# Two helices against a mixed patch: a DUF4258 domain and its minibinder

The target is a DUF4258 domain-containing protein from Halobacteriovoraceae, possibly a single domain of it. The binder is a minibinder that lays two helices on its surface.

Target sequence: MGKPIRPTKKTDRELFRLINKMLSNGEYFFKRHAKSRQKDRAIRDLEVLDILEGKRNRNRHRNKRKDKYEIGNEDWNYCIEGNNLDKKKMRIIISFENGMIPIITVMWIE

Starting binder sequence: MSKEIDKMIEILKQLKKNTENMGEQAKEFKKFVKEGKKSGKVDEEFKEQAKKMIEILEQNLEKKKKILEELKSLV

Computed backbone of the complex, before any changes:
Amino acid sequence: MGKPIRPTKKTDRELFRLINKMLSNGEYFFKRHAKSRQKDRAIRDLEVLDILEGKRNRNRHRNKRKDKYEIGNEDWNYCIEGNNLDKKKMRIIISFENGMIPIITVMWIE
Amino acid sequence: MSKEIDKMIEILKQLKKNTENMGEQAKEFKKFVKEGKKSGKVDEEFKEQAKKMIEILEQNLEKKKKILEELKSLV
Repeated sequence: MGKPIRPTKKTDRELFRLINKMLSNGEYFFKRHAKSRQKDRAIRDLEVLDILEGKRNRNRHRNKRKDKYEIGNEDWNYCIEGNNLDKKKMRIIISFENGMIPIITVMWIE
Repeated sequence: MSKEIDKMIEILKQLKKNTENMGEQAKEFKKFVKEGKKSGKVDEEFKEQAKKMIEILEQNLEKKKKILEELKSLV
């Protein structure tokens, strides 16, 4: 049996288009680790979703240096960064799994 | 047979995640409305934000309906 071939990383255009489509379809969930970080850091679900959606001047962008593939996963982990309404910078790690976007972890960056 | 059960389990996990989304969003919306009541500031900005929160709930509701239809198709 050969080693699993890792999937092709999404381009920026494909990534953001898919994020917007799937968010509007309710095709996401917060993993337990992300919920733990939200509690510890006082980060709200709606702040995270607002940044991922990327409307209204949130400075949504991808940090490609944080792209990470773990063997066995359906897709890569992608790093999205942006600002909340108070212009605090946030880093959000997501992937794609079974037609959903798992939101894997969230953190403030300064 | 085992495949159908495994599929039902996966669908039920999706339903749980969807329900958690809506629960948290409703909680955040309730807090937002309470803050507006306390401040007395029910202006166009408040209404626009409320409309956005409702839209997010509606998106999850539509997803939940699809999840339930998929579950129904297995029985």

Every structure and every outcome described here was computed; none was measured at the bench.

## The site and the starting contacts

The target's site mixed greasy and charged groups. Leu46 and Leu49 offered a nonpolar patch, with acidic Asp45, Asp50 and Glu53 and basic Arg44 around it. Nearby lay Tyr28 and Phe29 on a strand and the Gly26–Glu27 loop.

In the starting model, helix 1 of the binder placed Lys17 against target Phe29. The side chain of binder Asn21 hydrogen-bonded to the backbone of Tyr28, and binder Gln25 hydrogen-bonded to Tyr28 as well. The side chain of binder Glu28 reached the backbone of Asp45 and Leu46. On helix 2, binder Lys52 paired with Asp50, Met53 lay on Leu46, Gln59 on Ser24, Asn60 hydrogen-bonded to Tyr28, and Lys63 formed a salt bridge with Glu27.

## Helix 2 over Leu46 and Leu49

The first candidate carried two replacements, glutamate 10 to aspartate on helix 1 and glutamate 55 to lysine on helix 2. Glu10 had only brushed target Asn98, and Glu55 had no lasting contact. Against the starting design, the pair was favored by the calculation and became the reference. Neither new side chain held a steady target contact, so the contacts do not explain the gain.

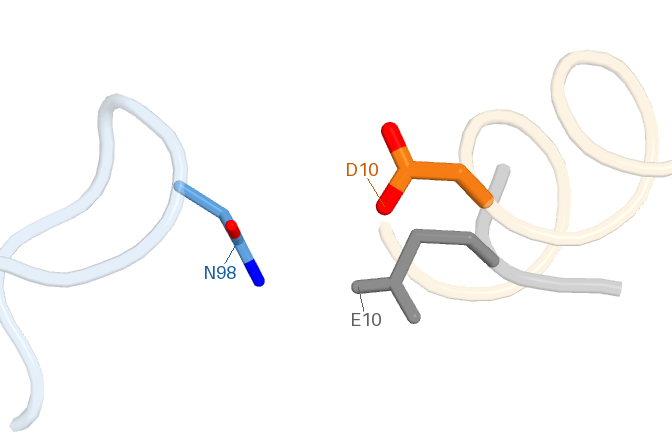
Close-up of glutamate 10 to aspartate, with the old side chain in gray, the new one in orange and target Asn98 in blue. In every panel, a dashed line is a polar contact in that particular model; some don't hold up in repeat predictions, and the text doesn't count them.

Next came isoleucine 56 to phenylalanine, at a binder position resting on target Leu46. The calculation favored this replacement over the reference, and it was carried forward. Phe56 reached both Leu46 and Leu49, and binder Lys55 now formed a salt bridge with target Glu53. The larger aromatic side chain probably covered more of the nonpolar patch.

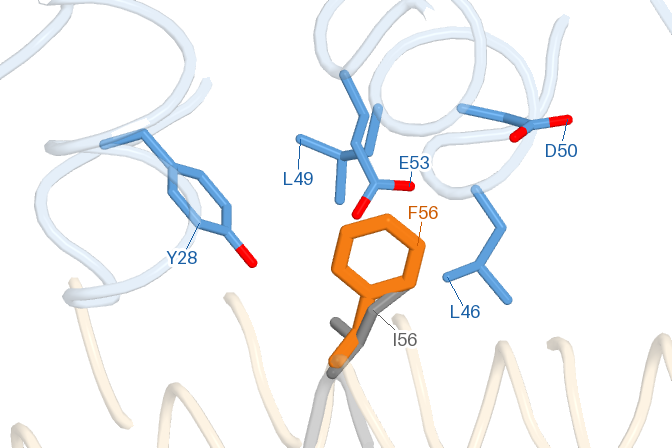
Close-up of isoleucine 56 to phenylalanine, with target Tyr28, Leu46, Leu49, Asp50 and Glu53.

The same position was then changed from phenylalanine 56 to threonine, putting the contacts with Leu46 and Leu49 at stake. This candidate was strongly disfavored, and the reference stayed. No reliable placement of the binder emerged. Threonine is small and partly polar, which likely suits a greasy patch poorly.

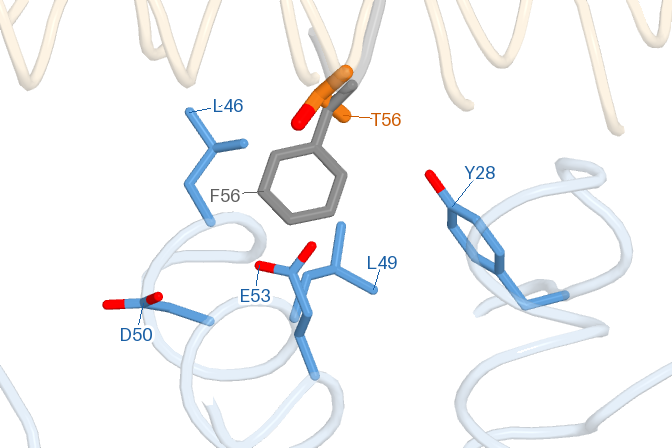
Close-up of phenylalanine 56 to threonine, laid onto the earlier design's pose, with target Tyr28, Leu46, Leu49, Asp50 and Glu53.

Another candidate combined lysine 30 to phenylalanine with glutamine 49 to lysine. Lys30 had no steady target contact, while binder Gln49 lay against target Leu85. The calculation strongly disfavored the pair, leaving the reference unchanged. Lys49 still lay against Leu85 and Phe30 touched nothing steadily, so the contacts leave the large loss unexplained.

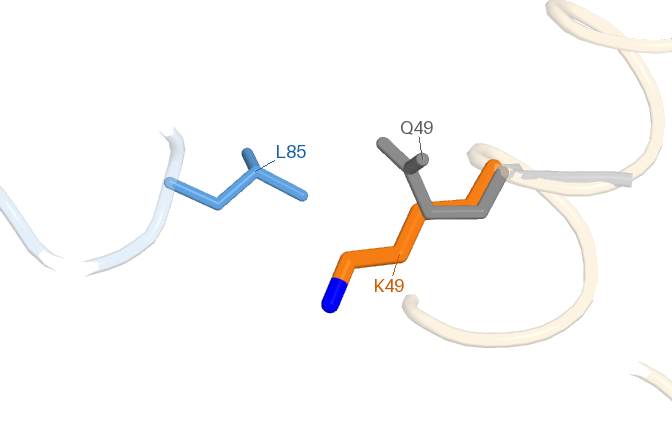
Close-up of glutamine 49 to lysine, with target Leu85.

Two polar positions changed together in the next candidate: glutamate 24 to methionine and asparagine 60 to glutamine. Glu24 had sat against target Asp45 despite their like charges, and Asn60 had hydrogen-bonded to Tyr28. Together they were strongly disfavored relative to the reference, which was kept. The model lost its confident placement. Disturbing the Tyr28 hydrogen bond may have contributed, but the two replacements cannot be separated.

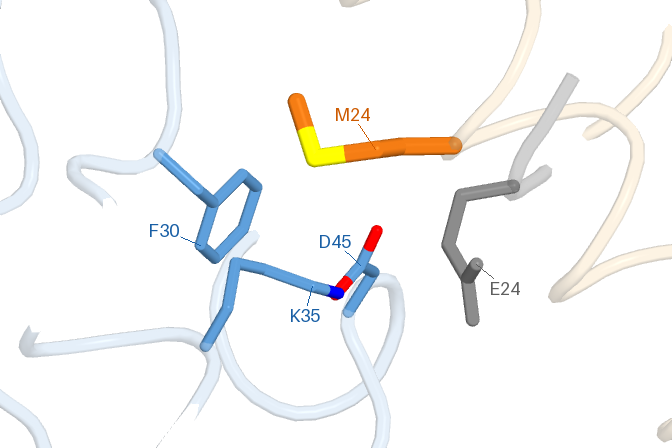
Close-up of glutamate 24 to methionine, with target Phe30, Lys35 and Asp45.

## From Phe29 to Asp50 and Ser24

On helix 1, lysine 17 was replaced by histidine. The lysine had rested on target Phe29. This single replacement was favored over the reference and took its place. His17 kept the contact with Phe29, and an aromatic ring against another aromatic ring is a plausible source of the gain.

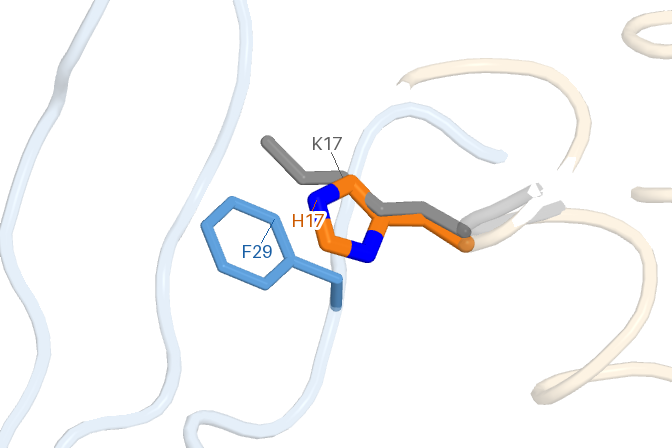
Close-up of lysine 17 to histidine, with target Phe29.

The following candidate joined lysine 52 to tyrosine with lysine 55 to arginine. Binder Lys52 had formed a salt bridge with target Asp50, and binder Lys55 one with Glu53, although it also sat near the target's own Lys55. Against the reference, this pair was strongly disfavored and was not kept. Tyr52 hydrogen-bonded to Asp50 and Glu53, and Arg55 retained its salt bridge. Losing a positive charge beside acidic Asp50 may have mattered, though the candidate does not isolate that effect.

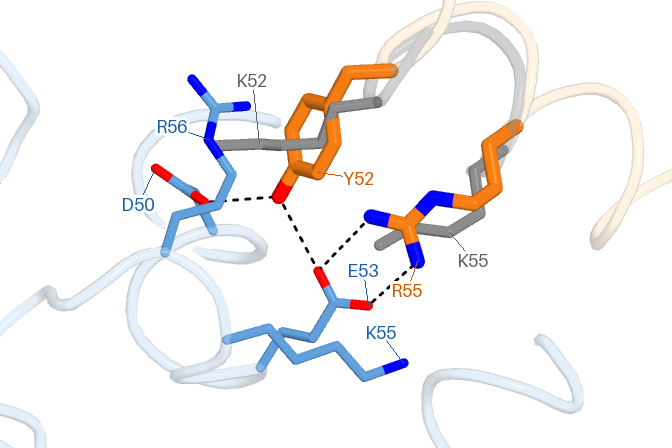
Close-up of lysine 52 to tyrosine and lysine 55 to arginine, with target Asp50, Glu53, Lys55 and Arg56.

Further along helix 2, glutamine 59, which lay on target Ser24, became asparagine. The calculation neither favored nor disfavored it: the candidate came out level with the reference, which was retained. Asn59 still lay on Ser24. The two side chains carry the same polar group and differ only in length, which probably made little difference here.

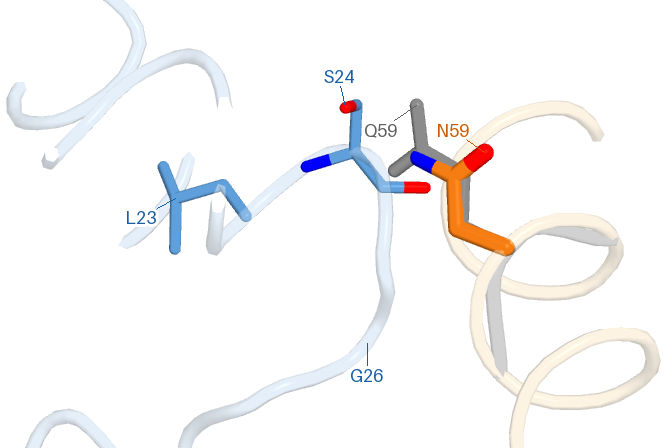
Close-up of glutamine 59 to asparagine, with target Leu23, Ser24 and Gly26.

## The Gly26–Glu27 loop

Near the end of helix 2, lysine 63 was replaced by phenylalanine. Lys63 had covered target Gly26 and Glu27 and formed a salt bridge with Glu27. Alone, this replacement was strongly disfavored, and the reference held. The binder's placement became uncertain. Phenylalanine has no charge to pair with Glu27, a likely part of the problem.

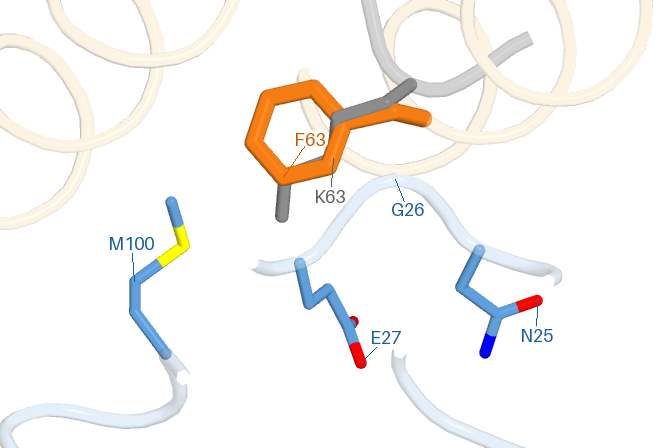
Close-up of lysine 63 to phenylalanine, with target Asn25, Gly26, Glu27 and Met100.

Isoleucine was tried at the same position, alongside glutamate 48 to tyrosine. Binder Glu48 had formed a salt bridge with target Arg56, and Lys63 still had its partner in Glu27. Measured against the reference, the combination was strongly disfavored and dropped. Again the model gave no dependable placement. Both replacements removed a charge that had faced an opposite one, which may explain the result without showing which mattered more.

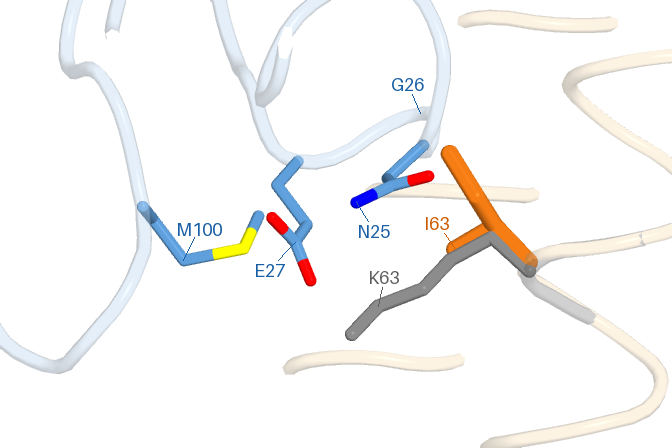
Close-up of lysine 63 to isoleucine, laid onto the earlier design's pose, with target Asn25, Gly26, Glu27 and Met100.

A further candidate paired lysine 63 to leucine with asparagine 60 to valine. At stake were the Glu27 salt bridge and the hydrogen bond from binder Asn60 to target Tyr28. This too was strongly disfavored, and the reference remained in place. No trustworthy pose was found. The new side chains could supply neither the charge nor the hydrogen bond, a reasonable but shared explanation.

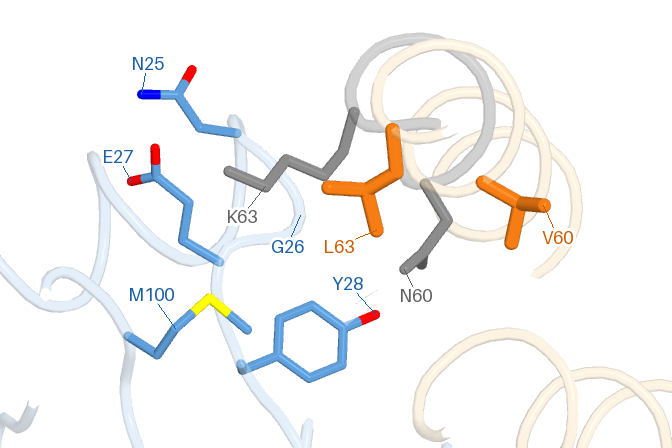
Close-up of lysine 63 to leucine and asparagine 60 to valine, laid onto the earlier design's pose, with target Asn25, Gly26, Glu27, Tyr28 and Met100.

## Back to the leucines, with Arg44 and Asp45

Attention returned to binder position 56, where phenylalanine 56, lying on Leu46 and Leu49, was changed to methionine. The calculation strongly disfavored it, so the reference stayed. Met56 still touched both leucines, but neighboring contacts from binder Gln25, Gln49 and Lys52 faded. The aromatic ring may therefore offer something that a flexible nonpolar chain does not.

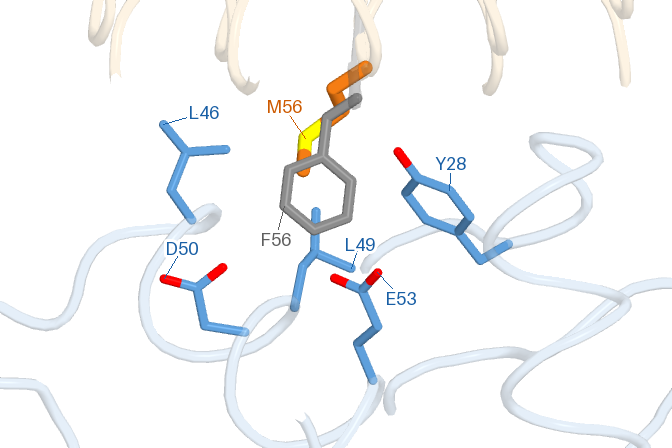
Close-up of phenylalanine 56 to methionine, with target Tyr28, Leu46, Leu49, Asp50 and Glu53.

Then glutamate 28 to aspartate was combined with phenylalanine 56 to isoleucine. The side chain of Glu28 had hydrogen-bonded to the backbone of target Asp45 and Leu46, while Phe56 covered Leu46 and Leu49. The pair was strongly disfavored against the reference and set aside. Asp28 kept only its closeness to like-charged Asp45, and Ile56 kept only Leu49. Aspartate's shorter side chain may have cost the backbone hydrogen bonds, but the loss belongs to both replacements together.

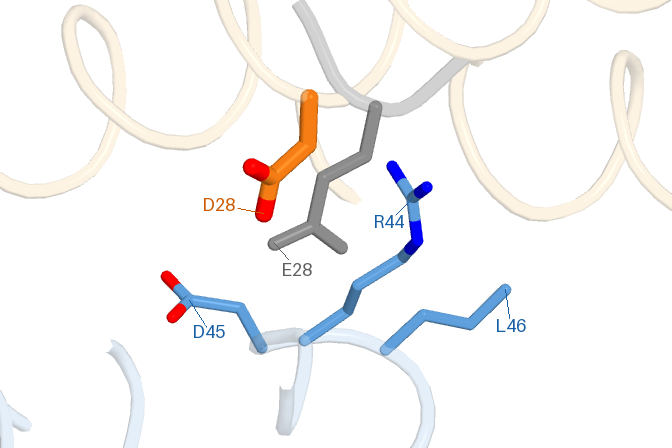
Close-up of glutamate 28 to aspartate, with target Arg44, Asp45 and Leu46.

Phenylalanine 56 to leucine followed as a single replacement, testing the same contacts with Leu46 and Leu49. It was disfavored, though less severely than methionine, and the reference was unchanged. Leu56 touched Leu49 but no longer Leu46, and the salt bridge between binder Lys55 and Glu53 disappeared. The smaller, non-aromatic side chain probably covered less of the patch.

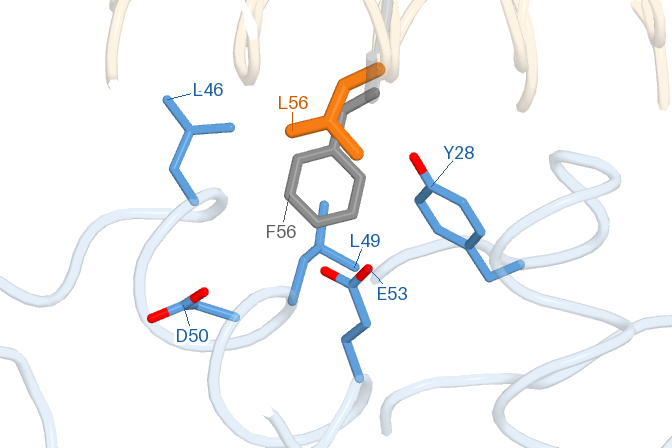
Close-up of phenylalanine 56 to leucine, with target Tyr28, Leu46, Leu49, Asp50 and Glu53.

The next candidate changed glutamine 25 to leucine and methionine 53 to tyrosine. Gln25 had hydrogen-bonded to target Tyr28 and lain on Leu46, which Met53 also covered. The calculation favored this pair over the reference, and both replacements were carried forward. Leu25 made only light contact with the target. Tyr53 stayed on Leu46 and hydrogen-bonded to Arg44, while binder Glu24 formed a salt bridge with Lys35. Tyrosine's ability to combine nonpolar contact with a hydrogen bond may have helped, but the pair was not separated.

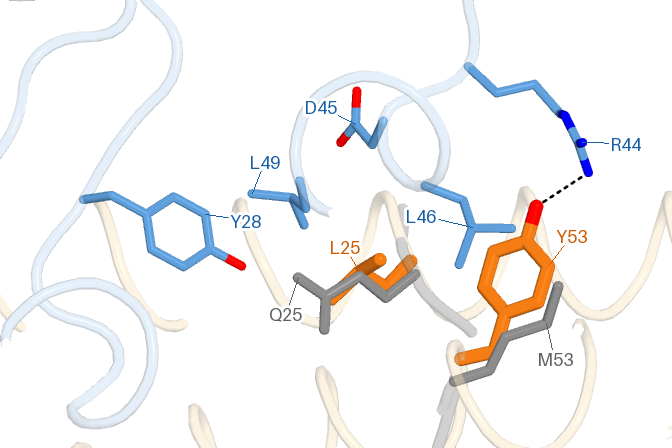
Close-up of glutamine 25 to leucine and methionine 53 to tyrosine, with target Tyr28, Arg44, Asp45, Leu46 and Leu49.

Both positions then became valine: leucine 25 to valine and tyrosine 53 to valine. Leu25 had touched the target lightly, whereas Tyr53 had held Leu46 and Arg44. The double replacement was strongly disfavored, and the reference was kept. Val25 lay on Leu46, but Val53 only grazed it and the hydrogen bond to Arg44 was gone. Valine's small, nonpolar side chain cannot replace that bond, a likely contributor to the joint loss.

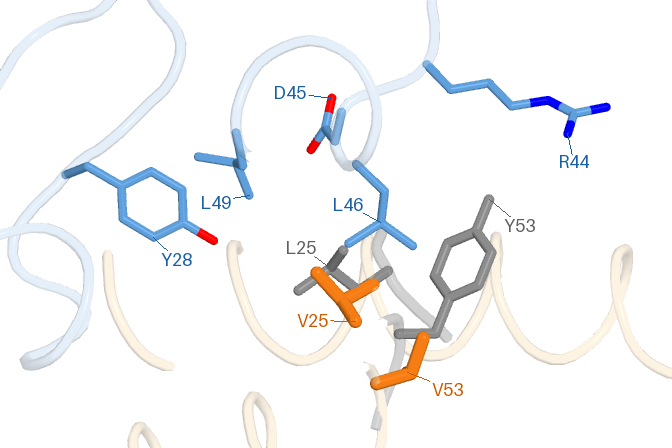
Close-up of leucine 25 to valine and tyrosine 53 to valine, with target Tyr28, Arg44, Asp45, Leu46 and Leu49.

The best design overall was thus the one that introduced Leu25 and Tyr53, on top of Asp10, His17, Lys55 and Phe56. It was strongly favored over the starting design, and its predicted interface was confident.

Final binder sequence: MSKEIDKMIDILKQLKHNTENMGELAKEFKKFVKEGKKSGKVDEEFKEQAKKYIKFLEQNLEKKKKILEELKSLV

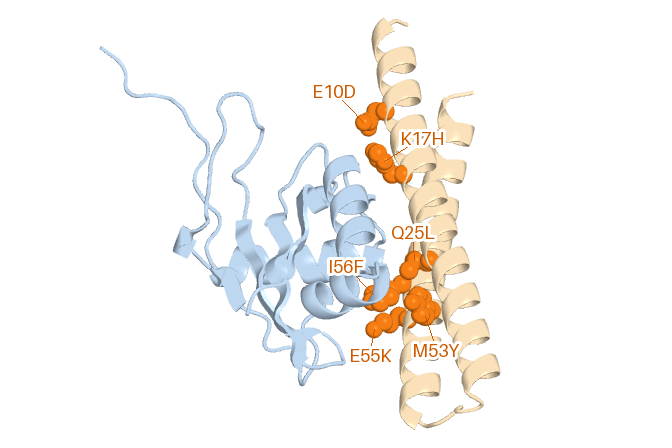
The whole final complex, with the target in pale blue, the binder in pale orange and the side chains that differ from the start as orange spheres.

## What this target wants from a binder

The predictions favored a large aromatic side chain at binder position 56, over target Leu46 and Leu49. Phenylalanine outranked isoleucine, threonine, methionine and leucine there, although isoleucine's second test came with another change. Tyrosine at position 53 appeared to suit Leu46 and Arg44 together, but its effect was never isolated from that of position 25.

Charge needed to match its surroundings. Lysine at position 63 was favored beside Glu27; phenylalanine alone failed there in the calculation, and isoleucine and leucine failed in combinations. Lysine at position 52 likewise faced acidic Asp50, though the evidence against tyrosine there came from a double replacement.

On helix 1, histidine was favored over lysine at position 17 against Phe29. Glutamate at position 28 and asparagine at position 60 held hydrogen bonds worth preserving, with the caution that their replacements were tested only in pairs. Position 59 was more forgiving: glutamine and asparagine served about equally well over Ser24.

Overall, the predictions favor aromatic cover for the leucines, positive charge beside the acidic residues and polar groups where hydrogen bonds already exist. They advise against trimming the side chain at position 56 or trading the lysine at position 63 for a greasy residue. Contact alone is not a sufficient guide, since methionine 56 still touched both leucines and was strongly disfavored.